Engineer: A tryptophan on a strand marks this site on our target, the molybdopterin synthase catalytic subunit from Verrucomicrobiota.

The target sequence is: METEIIFTDGPIVPPPQTRALRETGAVVEFHGVVRATEGDAQLAGLFYETYEPMARREFGRILAELDARHSPQAVRIVHRLGFVAVGEASLYVRVEAKHRGAALAFCGALIDRMKQDVPIWKIARRSPAAD

The starting minibinder, 68 residues long, is: DDLVEIIYEGLKNKGKYFERILESSRNYVKRFSKEEKERLKILLEKIKKSRKKSSSEELFKELLEKLQ

A model of the two together, with the target as the first chain:
Amino acid sequence: METEIIFTDGPIVPPPQTRALRETGAVVEFHGVVRATEGDAQLAGLFYETYEPMARREFGRILAELDARHSPQAVRIVHRLGFVAVGEASLYVRVEAKHRGAALAFCGALIDRMKQDVPIWKIARRSPAAD
Amino acid sequence: DDLVEIIYEGLKNKGKYFERILESSRNYVKRFSKEEKERLKILLEKIKKSRKKSSSEELFKELLEKLQ
Repeated sequence: METEIIFTDGPIVPPPQTRALRETGAVVEFHGVVRATEGDAQLAGLFYETYEPMARREFGRILAELDARHSPQAVRIVHRLGFVAVGEASLYVRVEAKHRGAALAFCGALIDRMKQDVPIWKIARRSPAAD
Repeated sequence: DDLVEIIYEGLKNKGKYFERILESSRNYVKRFSKEEKERLKILLEKIKKSRKKSSSEELFKELLEKLQ
């Protein structure tokens, strides 16, 4: 499995397709978008931080486990750091696999596992207009 | 690559991530071997001796307790 993990301070620009897709039957792309509400709070956005060495170590563990189970061909993860406004993407994931079952299952499991274990911290930025 | 050393390196400085690394590490130590727990405990004791009192004291004590 080819792997790329990017942390960026600016708007997410999905990386260009560089791999030849001769034996790839499915591509799954996921955009994690910041919502206007979280619990009872109205938000202007979320502020994201990480300790990158620890985040990359946890991604490496999770990706190795999921590769053993689903055997996708490539995964690309882009997470935005700093302030991300409502309606903007904080997370981009692209999974390439031979068949759709592997691509969908890997992508879903990756997102669940990274939200549980990868140390990407978010701080709510509340909207004053929500009074 | 060694998660024990990565945690220690993140905690040994009075950095902006100190409390957040402690919070995240409470879950990670559940997967540690006995040897990894002992290694981290020794390194955390060095940090305890060199740091001032702070709002993160309880988080630090909680992590040490999970290494017992």

How do they meet?

Analyst: Every structure and outcome here comes from a computed assessment of the interface, not from measurement. The binder's first helix lies against target Tyr51, Pro53, Met54 and Arg57. Its second runs from target Glu49 and that tryptophan, Trp121, toward Asp117 and Glu58.

Engineer: The first step edits binder phenylalanine 18 to valine, arginine 20 to asparagine, asparagine 27 to lysine and leucine 64 to isoleucine. What happens?

Analyst: Predicted affinity increases, making this the running best. Binder Asn20 stays against target Trp121 but gives up the Glu49 salt bridge and Ile123 contact. Binder Lys27 gains a hydrogen bond to target Gln116's backbone, while Val18 and Ile64 make no lasting contact. No single edit can take credit.

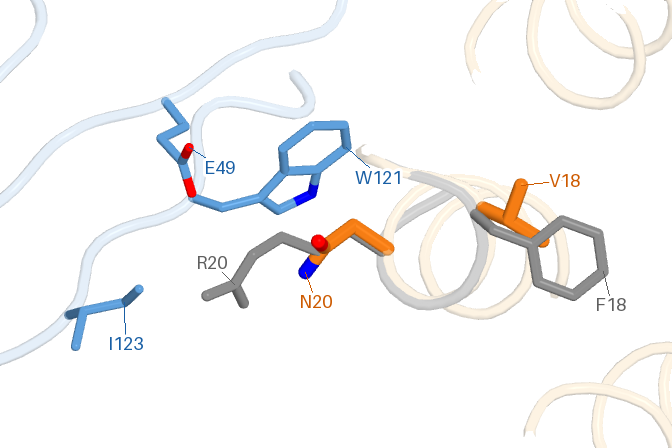
Arginine 20 to asparagine and phenylalanine 18 to valine, old side chains gray and new orange, with target Glu49, Trp121 and Ile123 blue. Throughout, dashed lines are the polar contacts of just the one model drawn; the text follows the consensus of the predictions, so the two can differ.

Engineer: From there, what about aspartate 1 to glutamate, leucine 3 to glutamine, isoleucine 6 to threonine and serine 24 to glutamate?

Analyst: Predicted binding is far weaker, with no reliable placement. Binder Ile6 normally nestles among target Tyr51, Pro53, Met54 and Arg57, where a smaller, polar threonine may fit poorly.

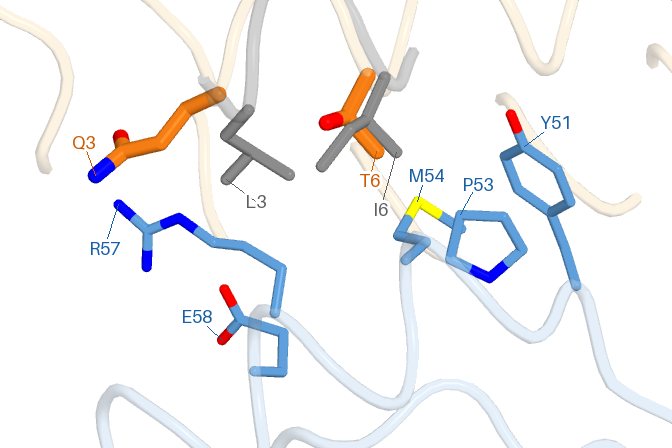
Isoleucine 6 to threonine and leucine 3 to glutamine, overlaid on the earlier pose by target Tyr51 and Arg57.

Engineer: And leucine 3 to phenylalanine, isoleucine 21 to lysine, tyrosine 28 to phenylalanine and arginine 31 to lysine?

Analyst: That scores far below the running best, and its arrangement is uncertain. Binder Lys21 would bring charge against target Tyr51, Met54 and Trp121, while Phe28 lacks the hydroxyl that probably bonds to target Asp117's backbone.

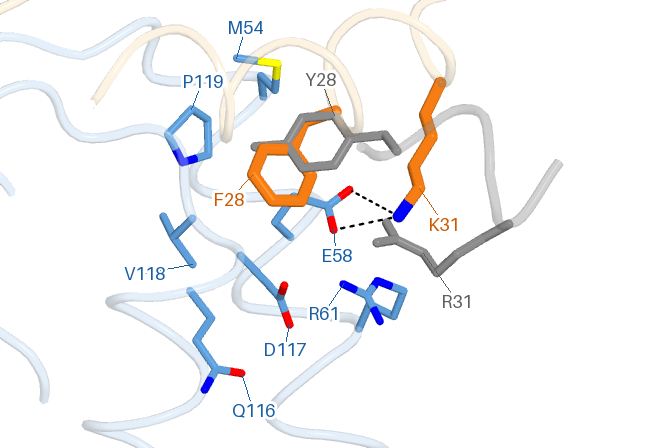
Tyrosine 28 to phenylalanine and arginine 31 to lysine, with target Glu58, Arg61 and Asp117.

Engineer: How about aspartate 1 to isoleucine, leucine 3 to tryptophan, tyrosine 17 to leucine and serine 25 to arginine?

Analyst: Predicted affinity decreases sharply, leaving no trustworthy contacts. Binder Leu3 rests on target Arg57 and binder Ser25 grazes target Met54, so bulkier replacements might crowd the interface.

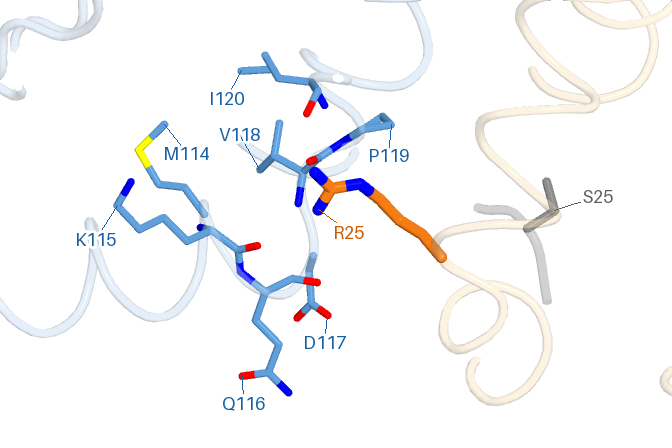
Serine 25 to arginine, overlaid on the earlier pose by target Gln116, Asp117 and Pro119.

Engineer: Take leucine 3 to phenylalanine, lysine 14 to serine, tyrosine 17 to methionine and isoleucine 21 to phenylalanine.

Analyst: These are predicted to diminish binding greatly. The model cannot place the binder confidently, but its Lys14 and Ile21 both lean on target Tyr51 beforehand, so the fit around that ring may suffer.

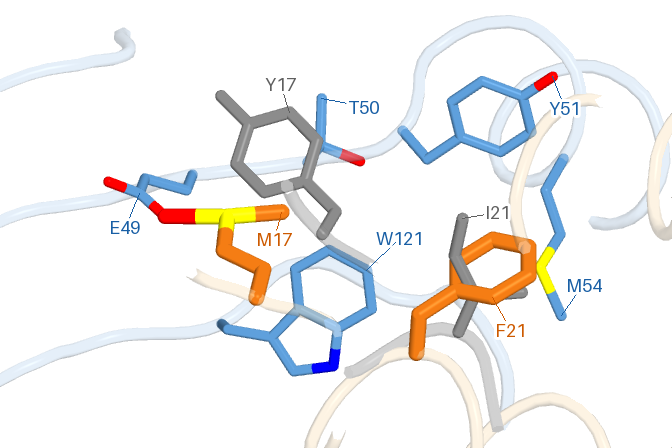
Isoleucine 21 to phenylalanine and tyrosine 17 to methionine, with target Tyr51 and Trp121.

Engineer: What of tyrosine 17 to leucine, serine 24 to threonine, arginine 26 to isoleucine and glutamate 35 to serine?

Analyst: Predicted binding is stronger, and this becomes the running best. In the binder's second helix, Leu17 keeps target Glu49 and Trp121 and adds Tyr51. Binder Thr24 retains the hydrogen bond to target Trp121 and reaches Met54, plausibly through its extra methyl group. Closer nonpolar packing may outweigh the loss of binder Lys27's hydrogen bond. The other edited residues have no steady partners on the target.

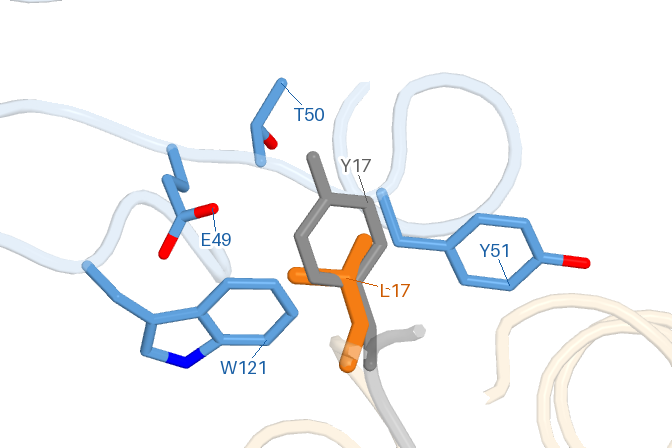
Tyrosine 17 to leucine, with target Glu49, Tyr51 and Trp121.

Engineer: On that design, what about glutamate 9 to glutamine, isoleucine 21 to glutamate, tyrosine 28 to tryptophan and arginine 31 to glutamate?

Analyst: Predicted affinity decreases steeply, and the pose is unresolved. Binder Arg31 forms a salt bridge with target Glu58, which glutamate would probably repel. Binder Glu21 would also press a charge against aromatic rings.

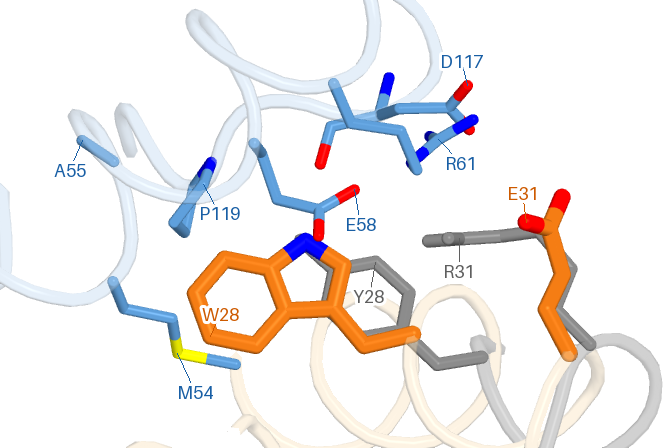
Tyrosine 28 to tryptophan and arginine 31 to glutamate, overlaid on the earlier pose by target Glu58 and Arg61.

Engineer: Consider isoleucine 6 to threonine, isoleucine 21 to leucine, tyrosine 28 to phenylalanine and arginine 31 to proline.

Analyst: This step scores far below the running best, without a dependable pose. Binder Pro31 cannot pair with target Glu58, and proline tends to break helices.

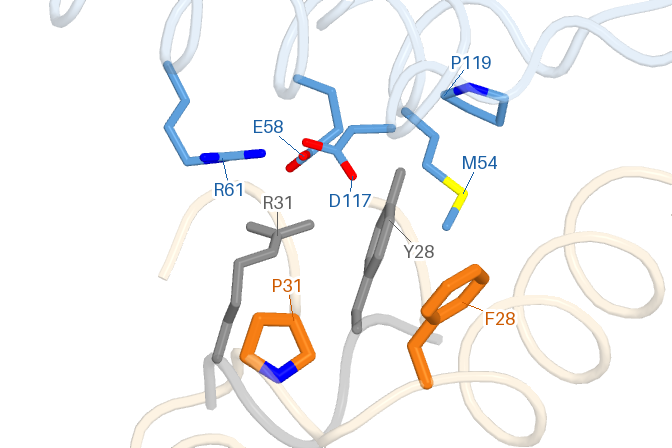
Tyrosine 28 to phenylalanine and arginine 31 to proline, overlaid on the earlier pose by target Glu58 and Asp117.

Engineer: And leucine 3 to methionine, isoleucine 7 to leucine, isoleucine 21 to valine and tyrosine 28 to lysine?

Analyst: Predicted binding is much weaker. Binder Val21 adds contact with target Met54 and Pro119, but binder Lys28 only brushes target Gln116, abandoning Met54, Glu58 and Asp117. Hydrogen bonds from binder Asp1 and Thr24 also vanish, so the losses probably dominate.

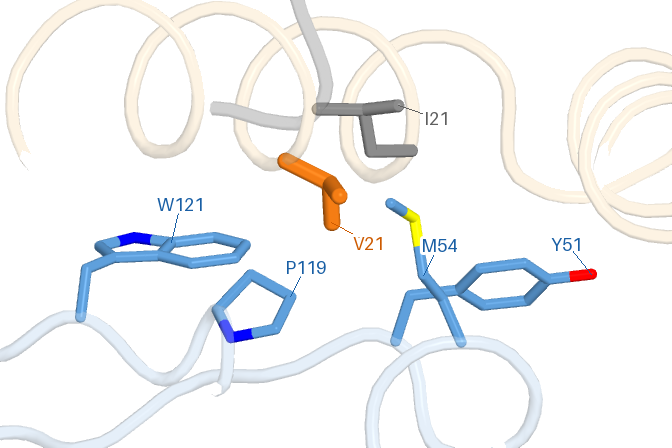
Isoleucine 21 to valine, with target Tyr51, Met54, Pro119 and Trp121.

Engineer: What follows from leucine 3 to phenylalanine, glutamate 9 to threonine, glycine 10 to histidine and tyrosine 28 to aspartate?

Analyst: A large decrease in predicted affinity, with the placement in doubt. Binder Gly10's backbone hydrogen bonds to target Tyr51, an approach histidine could obstruct. Binder Asp28 would face acidic target Glu58 and Asp117.

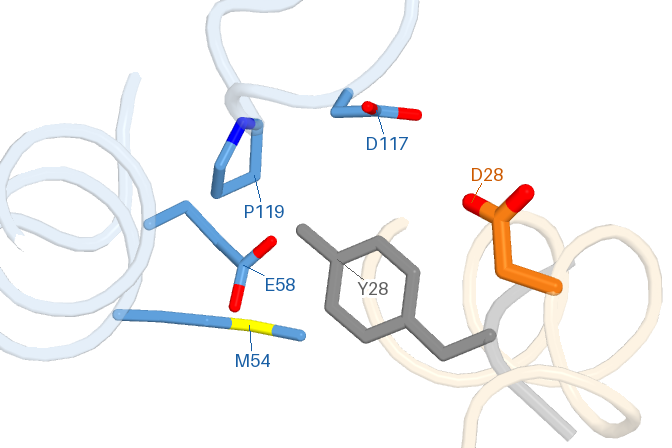
Tyrosine 28 to aspartate, overlaid on the earlier pose by target Met54, Glu58 and Asp117.

Engineer: Now leucine 3 to aspartate, isoleucine 6 to leucine, isoleucine 21 to asparagine and tyrosine 28 to leucine?

Analyst: The set is predicted to diminish binding severely, and no clear pose emerges. Binder Asp3 and Asn21 replace nonpolar surfaces that meet target Arg57, Tyr51 and Trp121, which may loosen both helices.

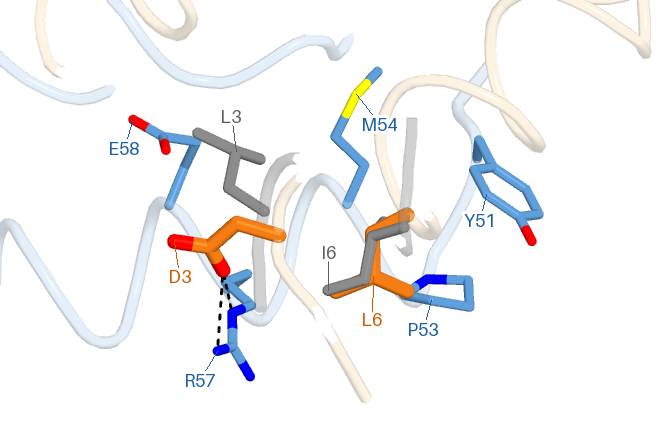
Isoleucine 6 to leucine and leucine 3 to aspartate, with target Tyr51, Met54 and Arg57.

Engineer: How do isoleucine 6 to methionine, asparagine 20 to glutamine, isoleucine 21 to arginine and arginine 31 to glutamine fare?

Analyst: They score far below the running best, with uncertain geometry. Neutral Gln31 on the binder cannot keep the salt bridge, and its long, charged Arg21 may sit badly against target Tyr51 and Trp121.

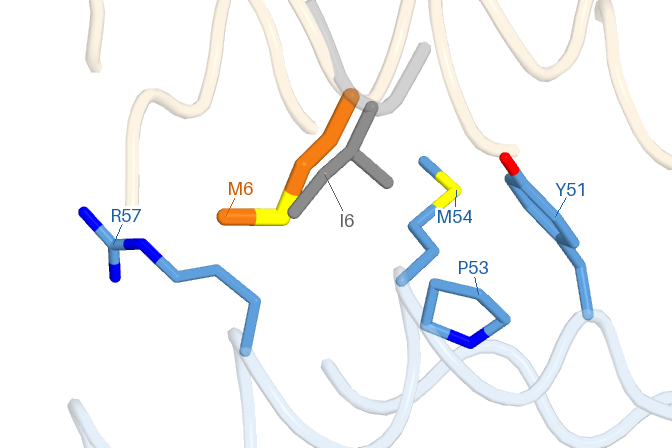
Isoleucine 6 to methionine, overlaid on the earlier pose by target Tyr51, Pro53 and Met54.

Engineer: What about leucine 3 to methionine, asparagine 20 to glutamate, isoleucine 21 to tyrosine and arginine 31 to lysine?

Analyst: Predicted binding is far weaker. Binder Met3 and Tyr21 both reach target Met54, but binder Tyr28 loses its hydrogen bond. Binder Lys31 leaves target Glu58 and Arg61, suggesting that positive charge alone may not preserve arginine's contacts.

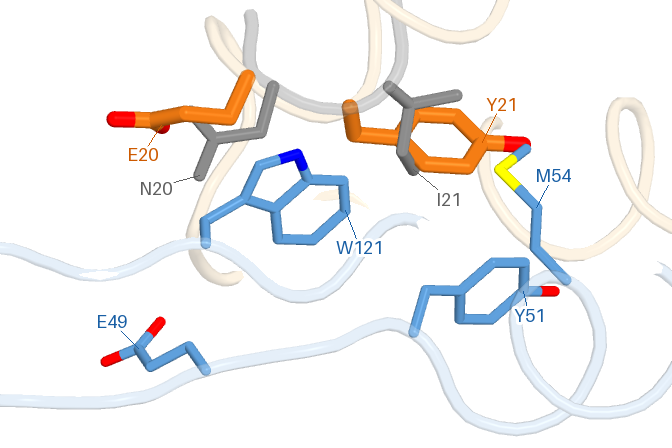
Isoleucine 21 to tyrosine and asparagine 20 to glutamate, with target Tyr51, Met54 and Trp121.

Engineer: And aspartate 1 to asparagine, leucine 3 to valine, isoleucine 6 to valine and leucine 17 to glycine?

Analyst: Predicted affinity decreases greatly, and the binder has no convincing position. Its shorter valines may leave gaps, while Gly17 removes the side chain touching target Glu49, Tyr51 and Trp121.

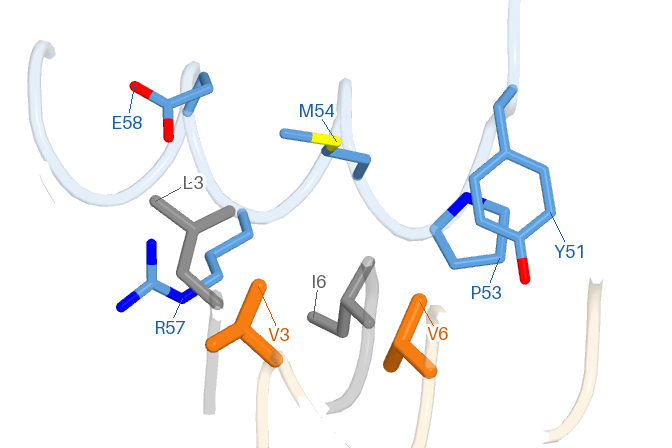
Isoleucine 6 to valine and leucine 3 to valine, with target Pro53, Met54 and Arg57.

Engineer: Take leucine 17 to tyrosine, asparagine 20 to proline, isoleucine 21 to valine and tyrosine 28 to tryptophan.

Analyst: This scores far below the running best. Binder Trp28 covers target Met54, Glu58 and Pro119 but misses the Asp117 hydrogen bond. Binder Thr24 loses its bond to target Trp121, perhaps because Pro20 distorts the binder's helix.

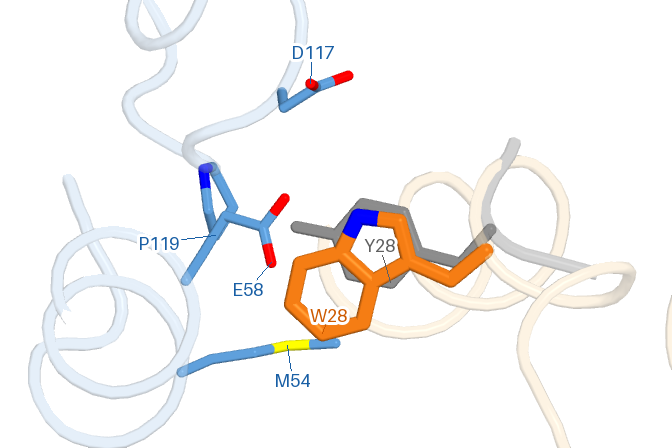
Tyrosine 28 to tryptophan, with target Met54, Glu58, Asp117 and Pro119.

Engineer: How about aspartate 1 to glutamine, asparagine 20 to lysine, valine 29 to alanine and lysine 53 to asparagine?

Analyst: Predicted affinity is essentially unchanged, so the running best stands. Binder Gln1 keeps the backbone hydrogen bond to target Arg57. Binder Lys20 restores a salt bridge to target Glu49 without evident benefit, suggesting that pairing matters little. The other edited residues stay off the interface.

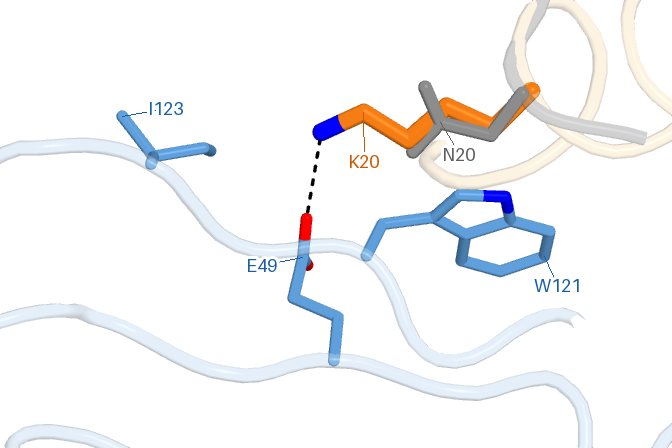
Asparagine 20 to lysine, with target Glu49, Trp121 and Ile123.

Engineer: Which design is best overall?

Analyst: The one carrying the edits of the first and sixth steps, with a confidently modelled interface and far stronger predicted binding than the start.

Its sequence is: DDLVEIIYEGLKNKGKLVENILETSIKYVKRFSKSEKERLKILLEKIKKSRKKSSSEELFKELIEKLQ

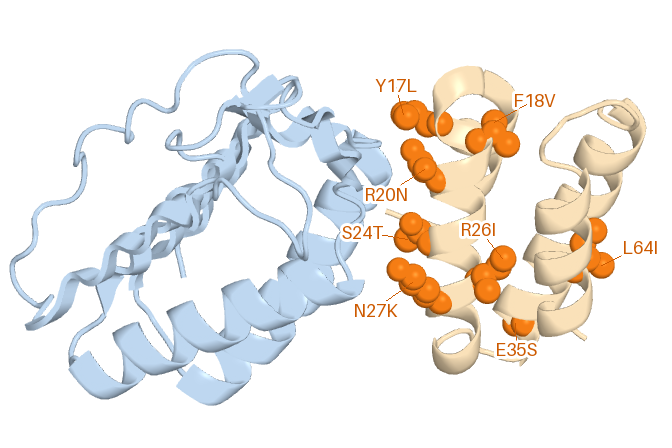
The final complex, target pale blue and binder pale orange, with side chains that differ from the start as orange spheres.

Engineer: What does this target want from a binder?

Analyst: The predictions favor aliphatic side chains at binder Leu3, Ile6, Ile7, Leu17 and Ile21, covering target Tyr51, Pro53, Met54, Arg57 and Trp121, with tiny binder Gly10 close by. They also favor specific polar links from the binder: Thr24 to target Trp121, Tyr28 to target Asp117's backbone, and Arg31 to target Glu58. Binder positions 1 and 20 appear more tolerant.

Since edits come in groups, individual roles remain inferences. Still, every step altering binder Leu3, Ile6, Ile21, Tyr28 or Arg31 scores far below the running best, even when contacts are added. The predictions favor keeping those residues and avoiding charge against the aromatic patch, proline in the second helix, and shrinking several nonpolar side chains at once.